Side-chain substitutions in a nanobody designed against HypA

The target was the hydrogenase maturation factor HypA from Lolliginicoccus: MHELAITESIVDAVCEHAAGRRVRSVQVEIGALCAVVPDAMHFCFDLATAGTIADGAALDLDIITARARCKACDREFVLVDMILLCDCGSADVDVITGREMCIKSMKVG

The starting nanobody was: DVQLQESGGGLVQAGGSLRLSCAASGSPLSNFMTGWWRQAPGKEREFVARINLSGKPYLADSVKGRFTISIDSAENTLALQMNRLKPEDTAVYYCFALGDDLYWGQGTQVTVSS

Predicted starting complex, target first:
């Protein structure tokens, strides 16, 4: 499961960074192109933190809008349906945002 | 889909041991985060132990050093070995498997008498 694997990785990183301190909250940025379901992420996080120093921690999920730039016409556009195709008909695009997978912040203590 | 069937519950004296099994069918347990939760009468359900997708086990503080969780891949069975049982371990124990969806067994009763 996509969300479960991502969540396990996040929890492992959070617990390593906490260095034995209790984790109270975690803010995570996830790009829209990662195609996660937020409710599934929260659900997986609750289960993946049980029995760790992050047990009971709040998860704040920021879904980052996917944006691309067309190399043919140099327009920047939002990727709504995850199809990498410009309105001009070109598939030659650079993804600017939407692939993020990072812990932005965490609160300990 | 996966179907889960617990077994091995029963009545045991304090200080004794019991081994719970959760037989899985329909899909390999290696595709899931899998583990155990328990619920005592009148209380909220409580995490006991799990094995993550990575294969790494986690146990609740209340059972560390007393309980061990493992998967038998050949039998596709999750096991919970419970040693030095206490009356407060009395509960219905539910195995779970989390993949695309969350699957639960029907539960098995463990009763620890003093």
């Amino acid at each position: 499961m996509h969300e479960l694997a991502i969540t396990e990785s996040i929890v492992d990183a959070v617990c390593e960074h906490a260095a034995g301190r209790r984790v109270r909250s975690v803010q995570v940025e996830i790009g829209a192109l990662c195609a996660v379901v937020p409710d599934a992420m929260h659900f997986c996080f609750d289960l993946a933190t049980a029995g760790t120093i992050a047990d009971g921690a709040a998860l704040d999920l920021d879904i980052i809008t996917a944006r691309a730039r067309c190399k043919a016409c140099d327009r920047e556009f939002v990727l709504v349906d995850m199809i990498l195709l410009c309105d001009c008909g070109s598939a030659d695009v650079d993804v600017i945002t939407g692939r993020e997978m990072c812990i932005k912040s965490m609160k300990v203590g | 889909d996966v179907q889960l069937q617990e077994s091995g519950g029963g009545l045991v004296q304090a200080g004794g041991s019991l081994r719970l099994s959760c037989a899985a069918s329909g899909s390999p347990l290696s595709n899931f985060m899998t583990g155990w939760w328990r619920q005592a009468p009148g209380k909220e359900r409580e995490f006991v132990a799990r094995i993550n997708l990575s294969g790494k086990p986690y146990l609740a503080d209340s059972v560390k050093g007393r309980f061990t969780i493992s998967i038998d891949s050949a039998e596709n069975t999750l096991a919970l070995q419970m040693n030095r049982l206490k009356p407060e371990d009395t509960a219905v124990y539910y195995c779970f498997a989390l993949g695309d969806d969350l699957y639960w067994g029907q539960g098995t009763q463990v009763t620890v008498s003093s």

The site comprised two helical stretches of HypA, one bearing Leu4, Ala5, Glu8 and Asp12, the other Phe43, Leu47 and Ala48, together with the loop from Ala50 to Thr52. Both chains are numbered sequentially, without an antibody numbering scheme. All structures and effects described here are computed predictions, and none was measured in the laboratory.

Every substitution was made in the nanobody. Each mutant was built from and compared with the reference, the best design up to that point, which was initially the starting sequence.

The first mutant was Leu53Gly/Leu98Gly/Asp100Ile. In CDR2, Leu53 lay against target Leu4, Ala5 and Glu8; in CDR3, Leu98 met target Leu4, Phe43 and Leu47, while Asp100 grazed target Met1. Predicted affinity was far lower, and no reliable complex emerged. Removing both leucines probably stripped away hydrophobic contact, although the three effects could not be separated.

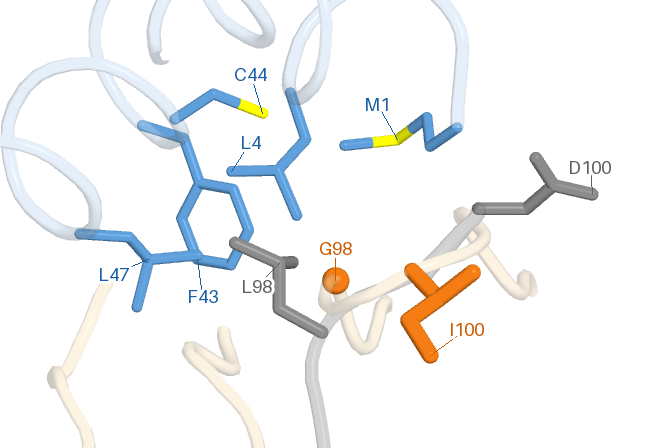
Leu98Gly and Asp100Ile near target Met1, Leu4, Phe43 and Leu47, with old side chains gray, new ones orange and target residues blue. In every panel, a dashed line is a polar contact in that particular model; a bond that most other predictions lack is treated as absent in the text.

Met33Leu/Leu53Tyr/Leu102Met also replaced Leu53, along with CDR1 Met33, which touched target Leu4, Glu8, Leu47 and Ala48, and CDR3 Leu102, which touched target Phe43. It ranked far lower, with no dependable pose. All three residues remained largely hydrophobic, so shape may have been the problem.

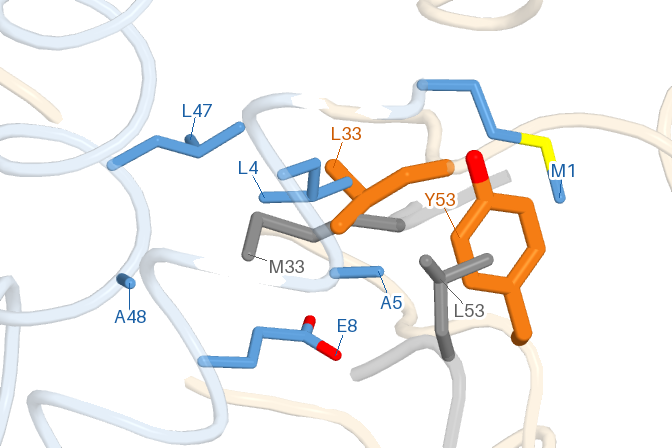
Leu53Tyr and Met33Leu near target Leu4, Ala5, Glu8 and Leu47.

Arg50Thr/Leu53Gly/Leu98Trp altered the leucines at 53 and 98 and CDR2 Arg50, which hydrogen-bonded to the backbone of target Leu47, Ala48 and Ala50. Predicted affinity decreased sharply, and the nanobody could not be placed with confidence. Threonine was probably too short for those bonds, one of several possible causes.

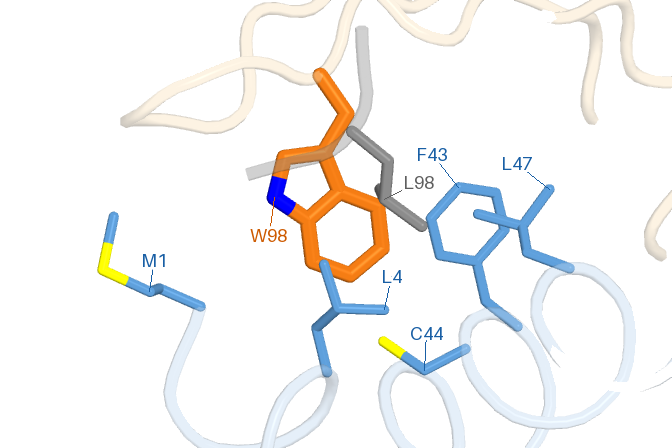
Leu98Trp near target Leu4, Phe43 and Leu47.

In Tyr58Leu/Gly99Phe, the original CDR2 tyrosine hydrogen-bonded to target Asp12 and rested on target Thr52, whereas the CDR3 glycine only brushed target Met1. The mutant ranked much lower and lacked a credible pose. Leucine could not supply the hydrogen bond, which may have contributed.

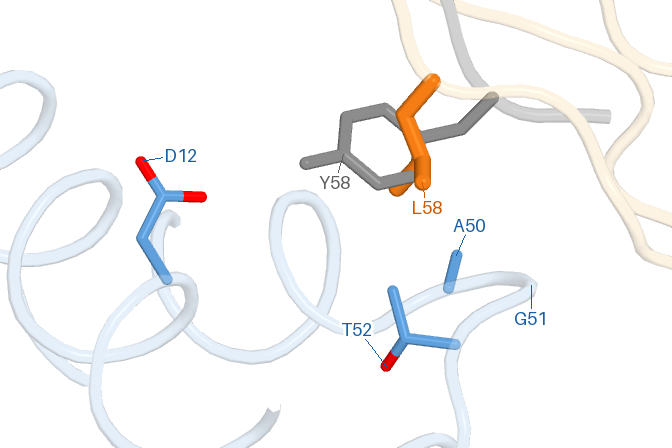
Tyr58Leu near target Asp12, Gly51 and Thr52.

Leu98Tyr alone put a phenol ring where leucine had met target Leu4, Phe43 and Leu47. Predicted affinity was much lower. The binding mode was too uncertain to show why.

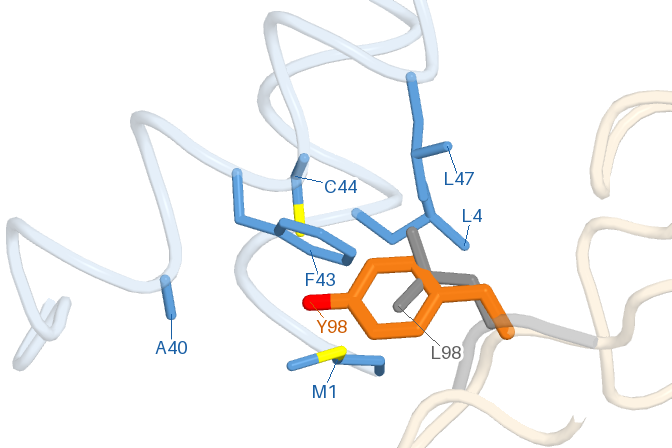
Leu98Tyr near target Leu4, Phe43, Cys44 and Leu47.

Asp100Leu replaced the aspartate that skimmed target Met1. This mutant ranked lower, without a trustworthy pose. Such a marginal contact did not explain the result, though a largely exposed position might prefer a polar residue.

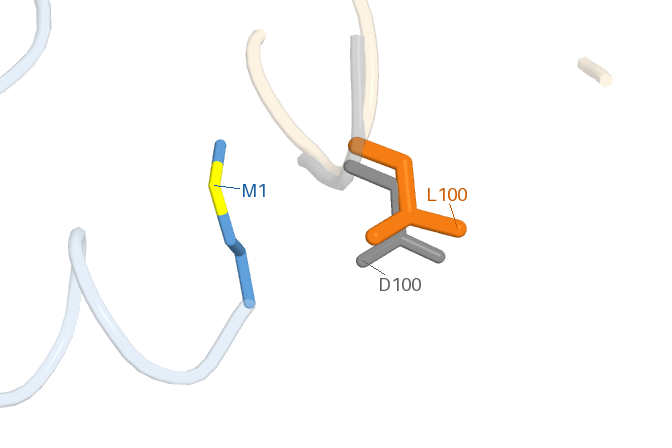
Asp100Leu near target Met1.

Leu98Tyr/Gly99Phe changed the leucine on target Leu4, Phe43 and Leu47 together with the glycine near target Met1. Predicted affinity increased, and this became the reference. Tyr98 kept the leucine's partners and added target Cys44, while Phe99 lay against target His2. Nanobody Ser54 gained a backbone hydrogen bond to target Glu8, though Leu53 stopped packing against that residue. Both substitutions had appeared in lower-ranking mutants, so they may have depended on each other, perhaps because replacing the flexible glycine helped position the tyrosine.

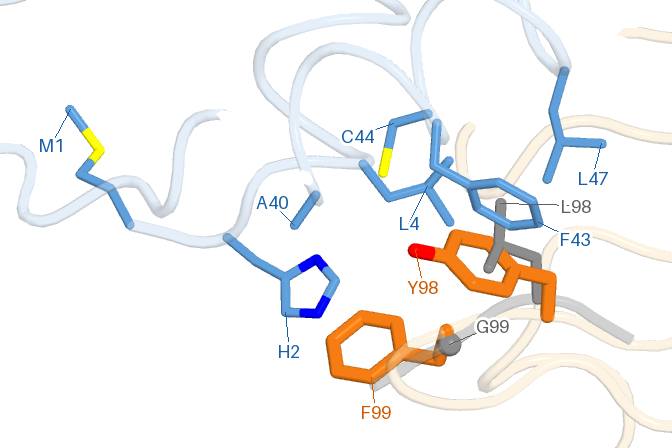
Leu98Tyr and Gly99Phe near target His2, Leu4, Phe43, Cys44 and Leu47.

Leu102Ala shortened the CDR3 side chain that touched target Phe43. It ranked higher and was carried forward. Ala102 made no lasting contact, but framework Trp37 now reached target Leu47, Arg50 packed against target Ala50, and Leu53 regained its packing with target Glu8. Met33 let go of target Leu4, Glu8 and Ala48. The smaller residue may have allowed the nanobody to settle differently on the helices.

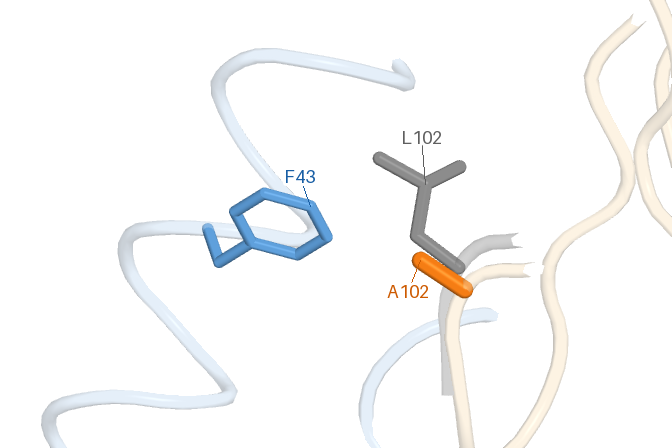
Leu102Ala near target Phe43.

Phe96Trp/Tyr98Phe enlarged the CDR3 ring on target Leu47 and removed the hydroxyl from the ring on target Leu4, Phe43, Cys44 and Leu47. Predicted affinity was markedly lower. Trp96 still touched target Leu47, but nanobody Met33 and Trp37 no longer did, and Phe98 exchanged target Cys44 for Met1. Either crowding by tryptophan or the missing hydroxyl could have outweighed the contacts gained elsewhere, including a hydrogen bond from Tyr58 to target Asp12.

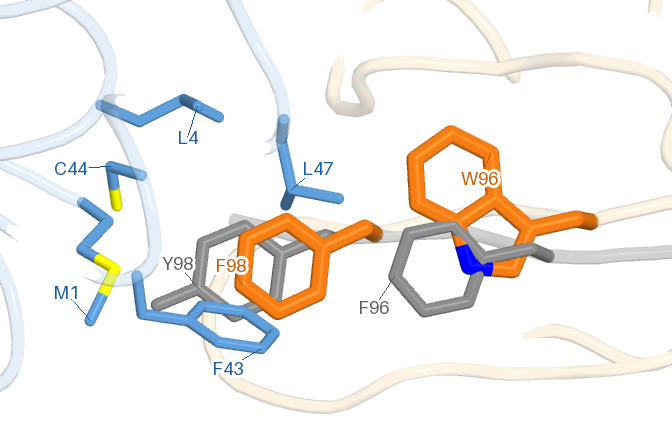
Tyr98Phe and Phe96Trp near target Met1, Leu4, Phe43, Cys44 and Leu47.

Next came Arg50Lys/Ser54Lys/Phe99Ile. Arg50 bonded to the target backbone at Leu47, Ala48 and Ala50, Ser54 by now scarcely touched target Glu8, and Phe99 met target His2 through packing and a backbone hydrogen bond. Predicted affinity was higher, making this the reference. Lys50 preserved the backbone bonds, Ile99 kept the packing on His2, and Lys54 formed a salt bridge with target Asp12. That charge pair was a plausible source of the gain, but it was not isolated.

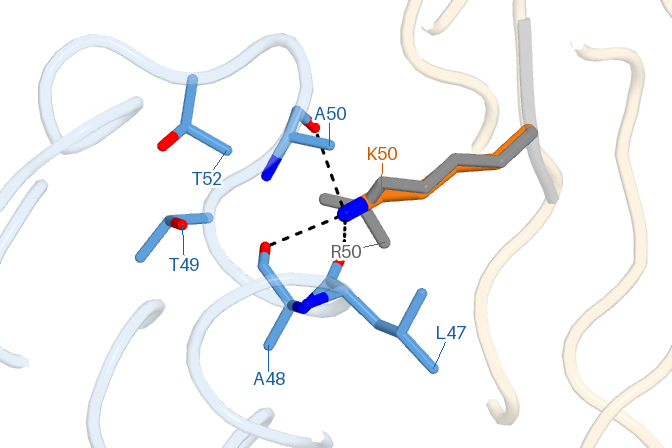
Arg50Lys near target Leu47, Ala48 and Ala50.

Tyr98Leu restored the starting residue where tyrosine covered target Leu4, Phe43, Cys44 and Leu47. It ranked far lower. Leucine fell short of target Cys44, and nanobody Tyr58 lost target Gly51. In this background, the longer ring apparently filled the space between the helices better.

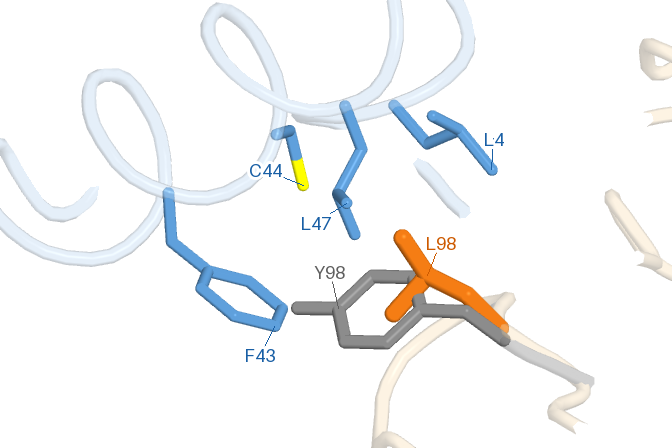
Tyr98Leu near target Leu4, Phe43, Cys44 and Leu47.

Met33Tyr/Tyr98Arg/Ile99Tyr replaced that same tyrosine, the methionine on target Leu47 and the isoleucine on target His2. Predicted affinity decreased steeply, leaving no convincing pose. A charge on the hydrophobic patch was a likely liability, though the added rings might also have interfered.

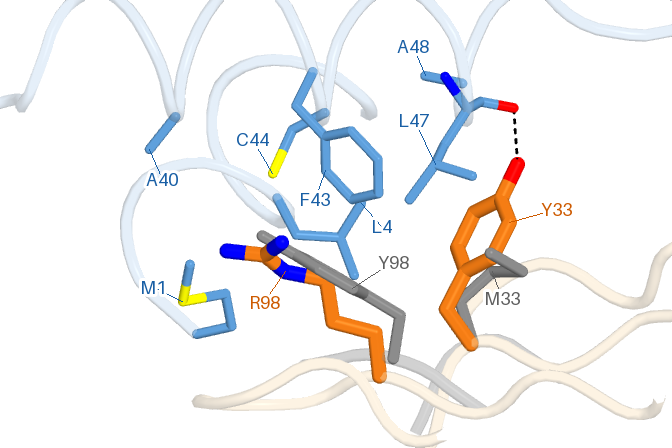
Tyr98Arg and Met33Tyr near target Leu4, Phe43, Cys44, Leu47 and Ala48.

Leu53Trp enlarged the residue that lay on target Leu4, Ala5 and Glu8 and hydrogen-bonded to Glu8 through its backbone. The mutant ranked much lower. Tryptophan touched target Met1, Leu4 and Ala5 and still hydrogen-bonded to Glu8, but no longer packed against it. The contacts offered little explanation; the bulky ring may have fitted the helix surface less well.

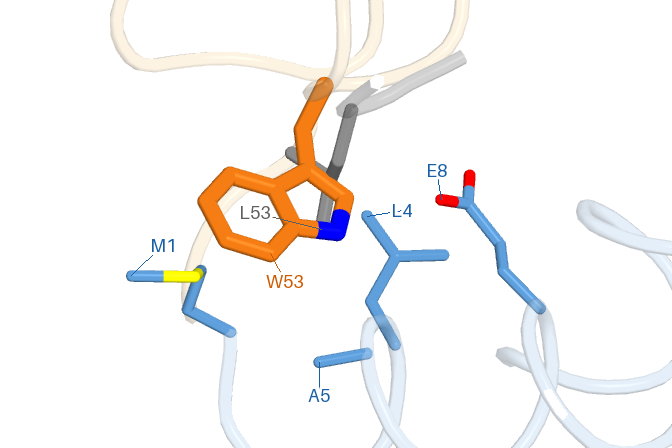
Leu53Trp near target Met1, Leu4, Ala5 and Glu8.

Lys50Arg reverted the residue bonded to the backbone of target Leu47, Ala48 and Ala50. Predicted affinity was essentially unchanged, and lysine stayed. Arginine made the same bonds and added packing on target Ala48 and Ala50. Either long cation seemed to suit the end of this helix, where backbone carbonyl oxygens are typically exposed.

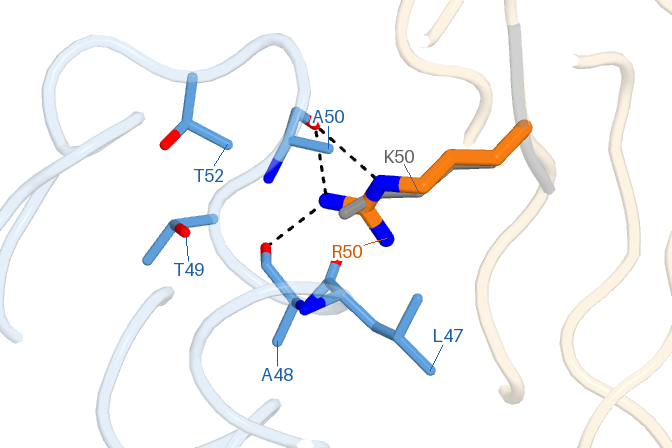
Lys50Arg near target Leu47, Ala48, Thr49 and Ala50.

Asp100Arg reversed a negative charge that sat close to target Glu3. It ranked about level with the reference and was not kept. Arginine found no stable partner, suggesting that the nearby like charges had cost little.

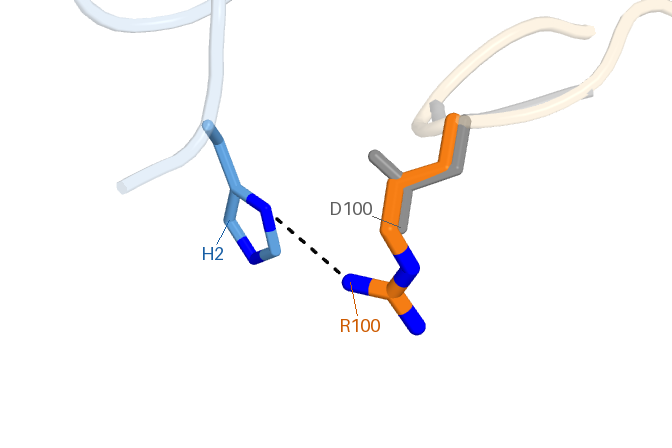
Asp100Arg near target His2.

Lys50Arg/Lys54Ser/Tyr98Leu reverted the residues that held the target backbone around Ala48, paired with target Asp12 and covered the patch including target Cys44. Predicted affinity was far lower. Arg50 kept the backbone bonds, but the salt bridge and the Cys44 contact disappeared. Tyr98Leu alone had caused a large drop, so the share due to Lys54Ser remained unclear.

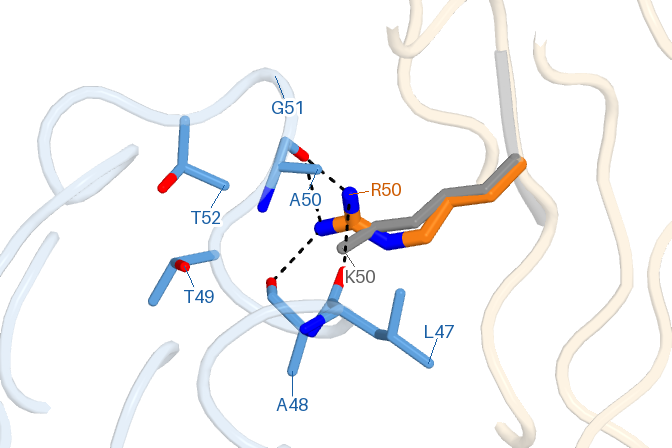
Lys50Arg near target Leu47, Ala48, Ala50 and Thr52.

Phe96Val shrank the side chain resting on target Leu47. Predicted affinity decreased greatly. Valine made no consistent contact with the target, so the ring's reach was probably needed to help bury Leu47.

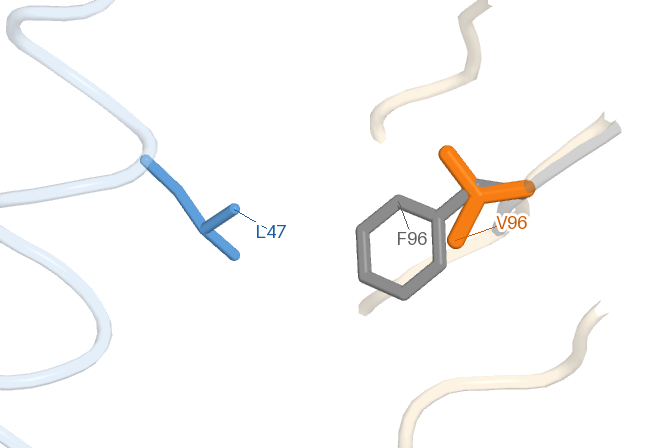
Phe96Val near target Leu47.

Asn52Gly/Phe96Val/Tyr98Trp changed the CDR2 asparagine against target Glu8, the phenylalanine on target Leu47 and the tyrosine between the helices. It ranked far lower. Gly52 hardly reached Glu8, Val96 again missed the target, and Trp98 retained target Phe43 and Leu47 but lost Leu4 and Cys44. The valine could have accounted for the drop by itself.

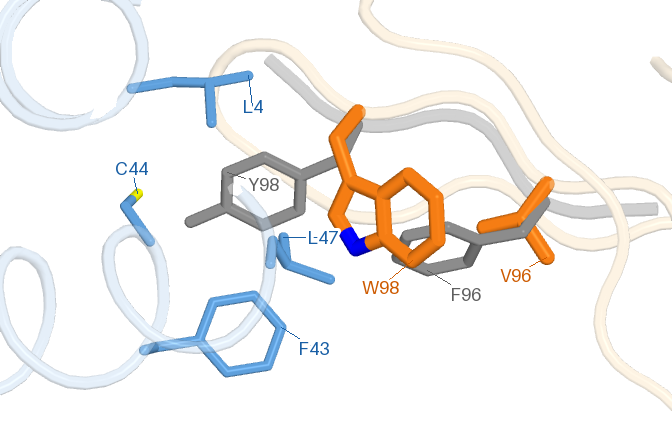
Tyr98Trp and Phe96Val near target Leu4, Phe43, Cys44 and Leu47.

Lys50Glu reversed the charge facing the backbone of target Leu47, Ala48 and Ala50. Predicted affinity was much lower, and no well-defined complex was obtained. A carboxylate cannot donate hydrogen bonds to carbonyl oxygens and would probably repel them.

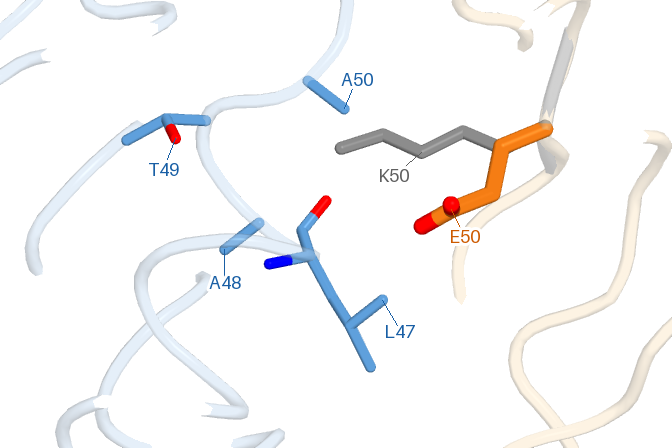
Lys50Glu, overlaid on the reference pose, near target Leu47, Ala48, Thr49 and Ala50.

The best design overall carried Arg50Lys/Ser54Lys/Leu98Tyr/Gly99Ile/Leu102Ala. It ranked far higher than the starting nanobody and had a confidently predicted interface.

Its sequence was: DVQLQESGGGLVQAGGSLRLSCAASGSPLSNFMTGWWRQAPGKEREFVAKINLKGKPYLADSVKGRFTISIDSAENTLALQMNRLKPEDTAVYYCFAYIDDAYWGQGTQVTVSS

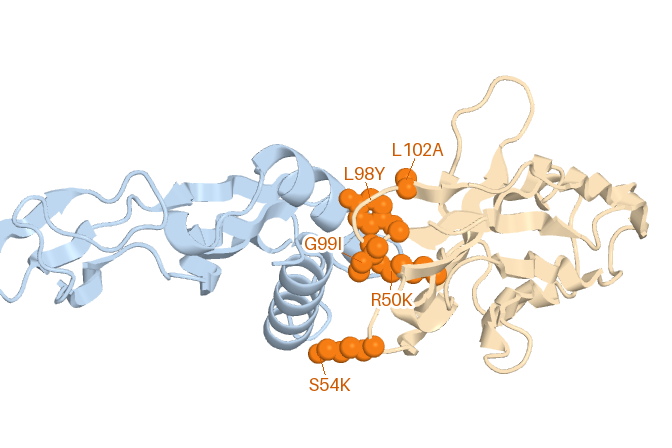
The final complex, with the target pale blue, the nanobody pale orange and side chains that differ from the start as orange spheres.

Overall, the predictions favored close coverage of the hydrophobic patch formed by target Leu4, Phe43, Cys44 and Leu47. In the nanobody, this meant Tyr98 accompanied by isoleucine or phenylalanine at 99 against target His2, Phe96 on target Leu47 alongside Met33 and Trp37, and a small residue at 102. In CDR2, they favored lysine or arginine at 50 for the target backbone at the helix end, leucine at 53 on the first helix and, less certainly, lysine at 54 opposite target Asp12.

The predictions argued against a negative charge at nanobody position 50, tryptophan at 53, valine at 96, and leucine at 98 once the surrounding substitutions were in place. At the peripheral position 100, aspartate and arginine ranked alike, while leucine ranked lower in the starting background. Fit among neighboring side chains appeared to matter more than simply adding hydrophobic bulk.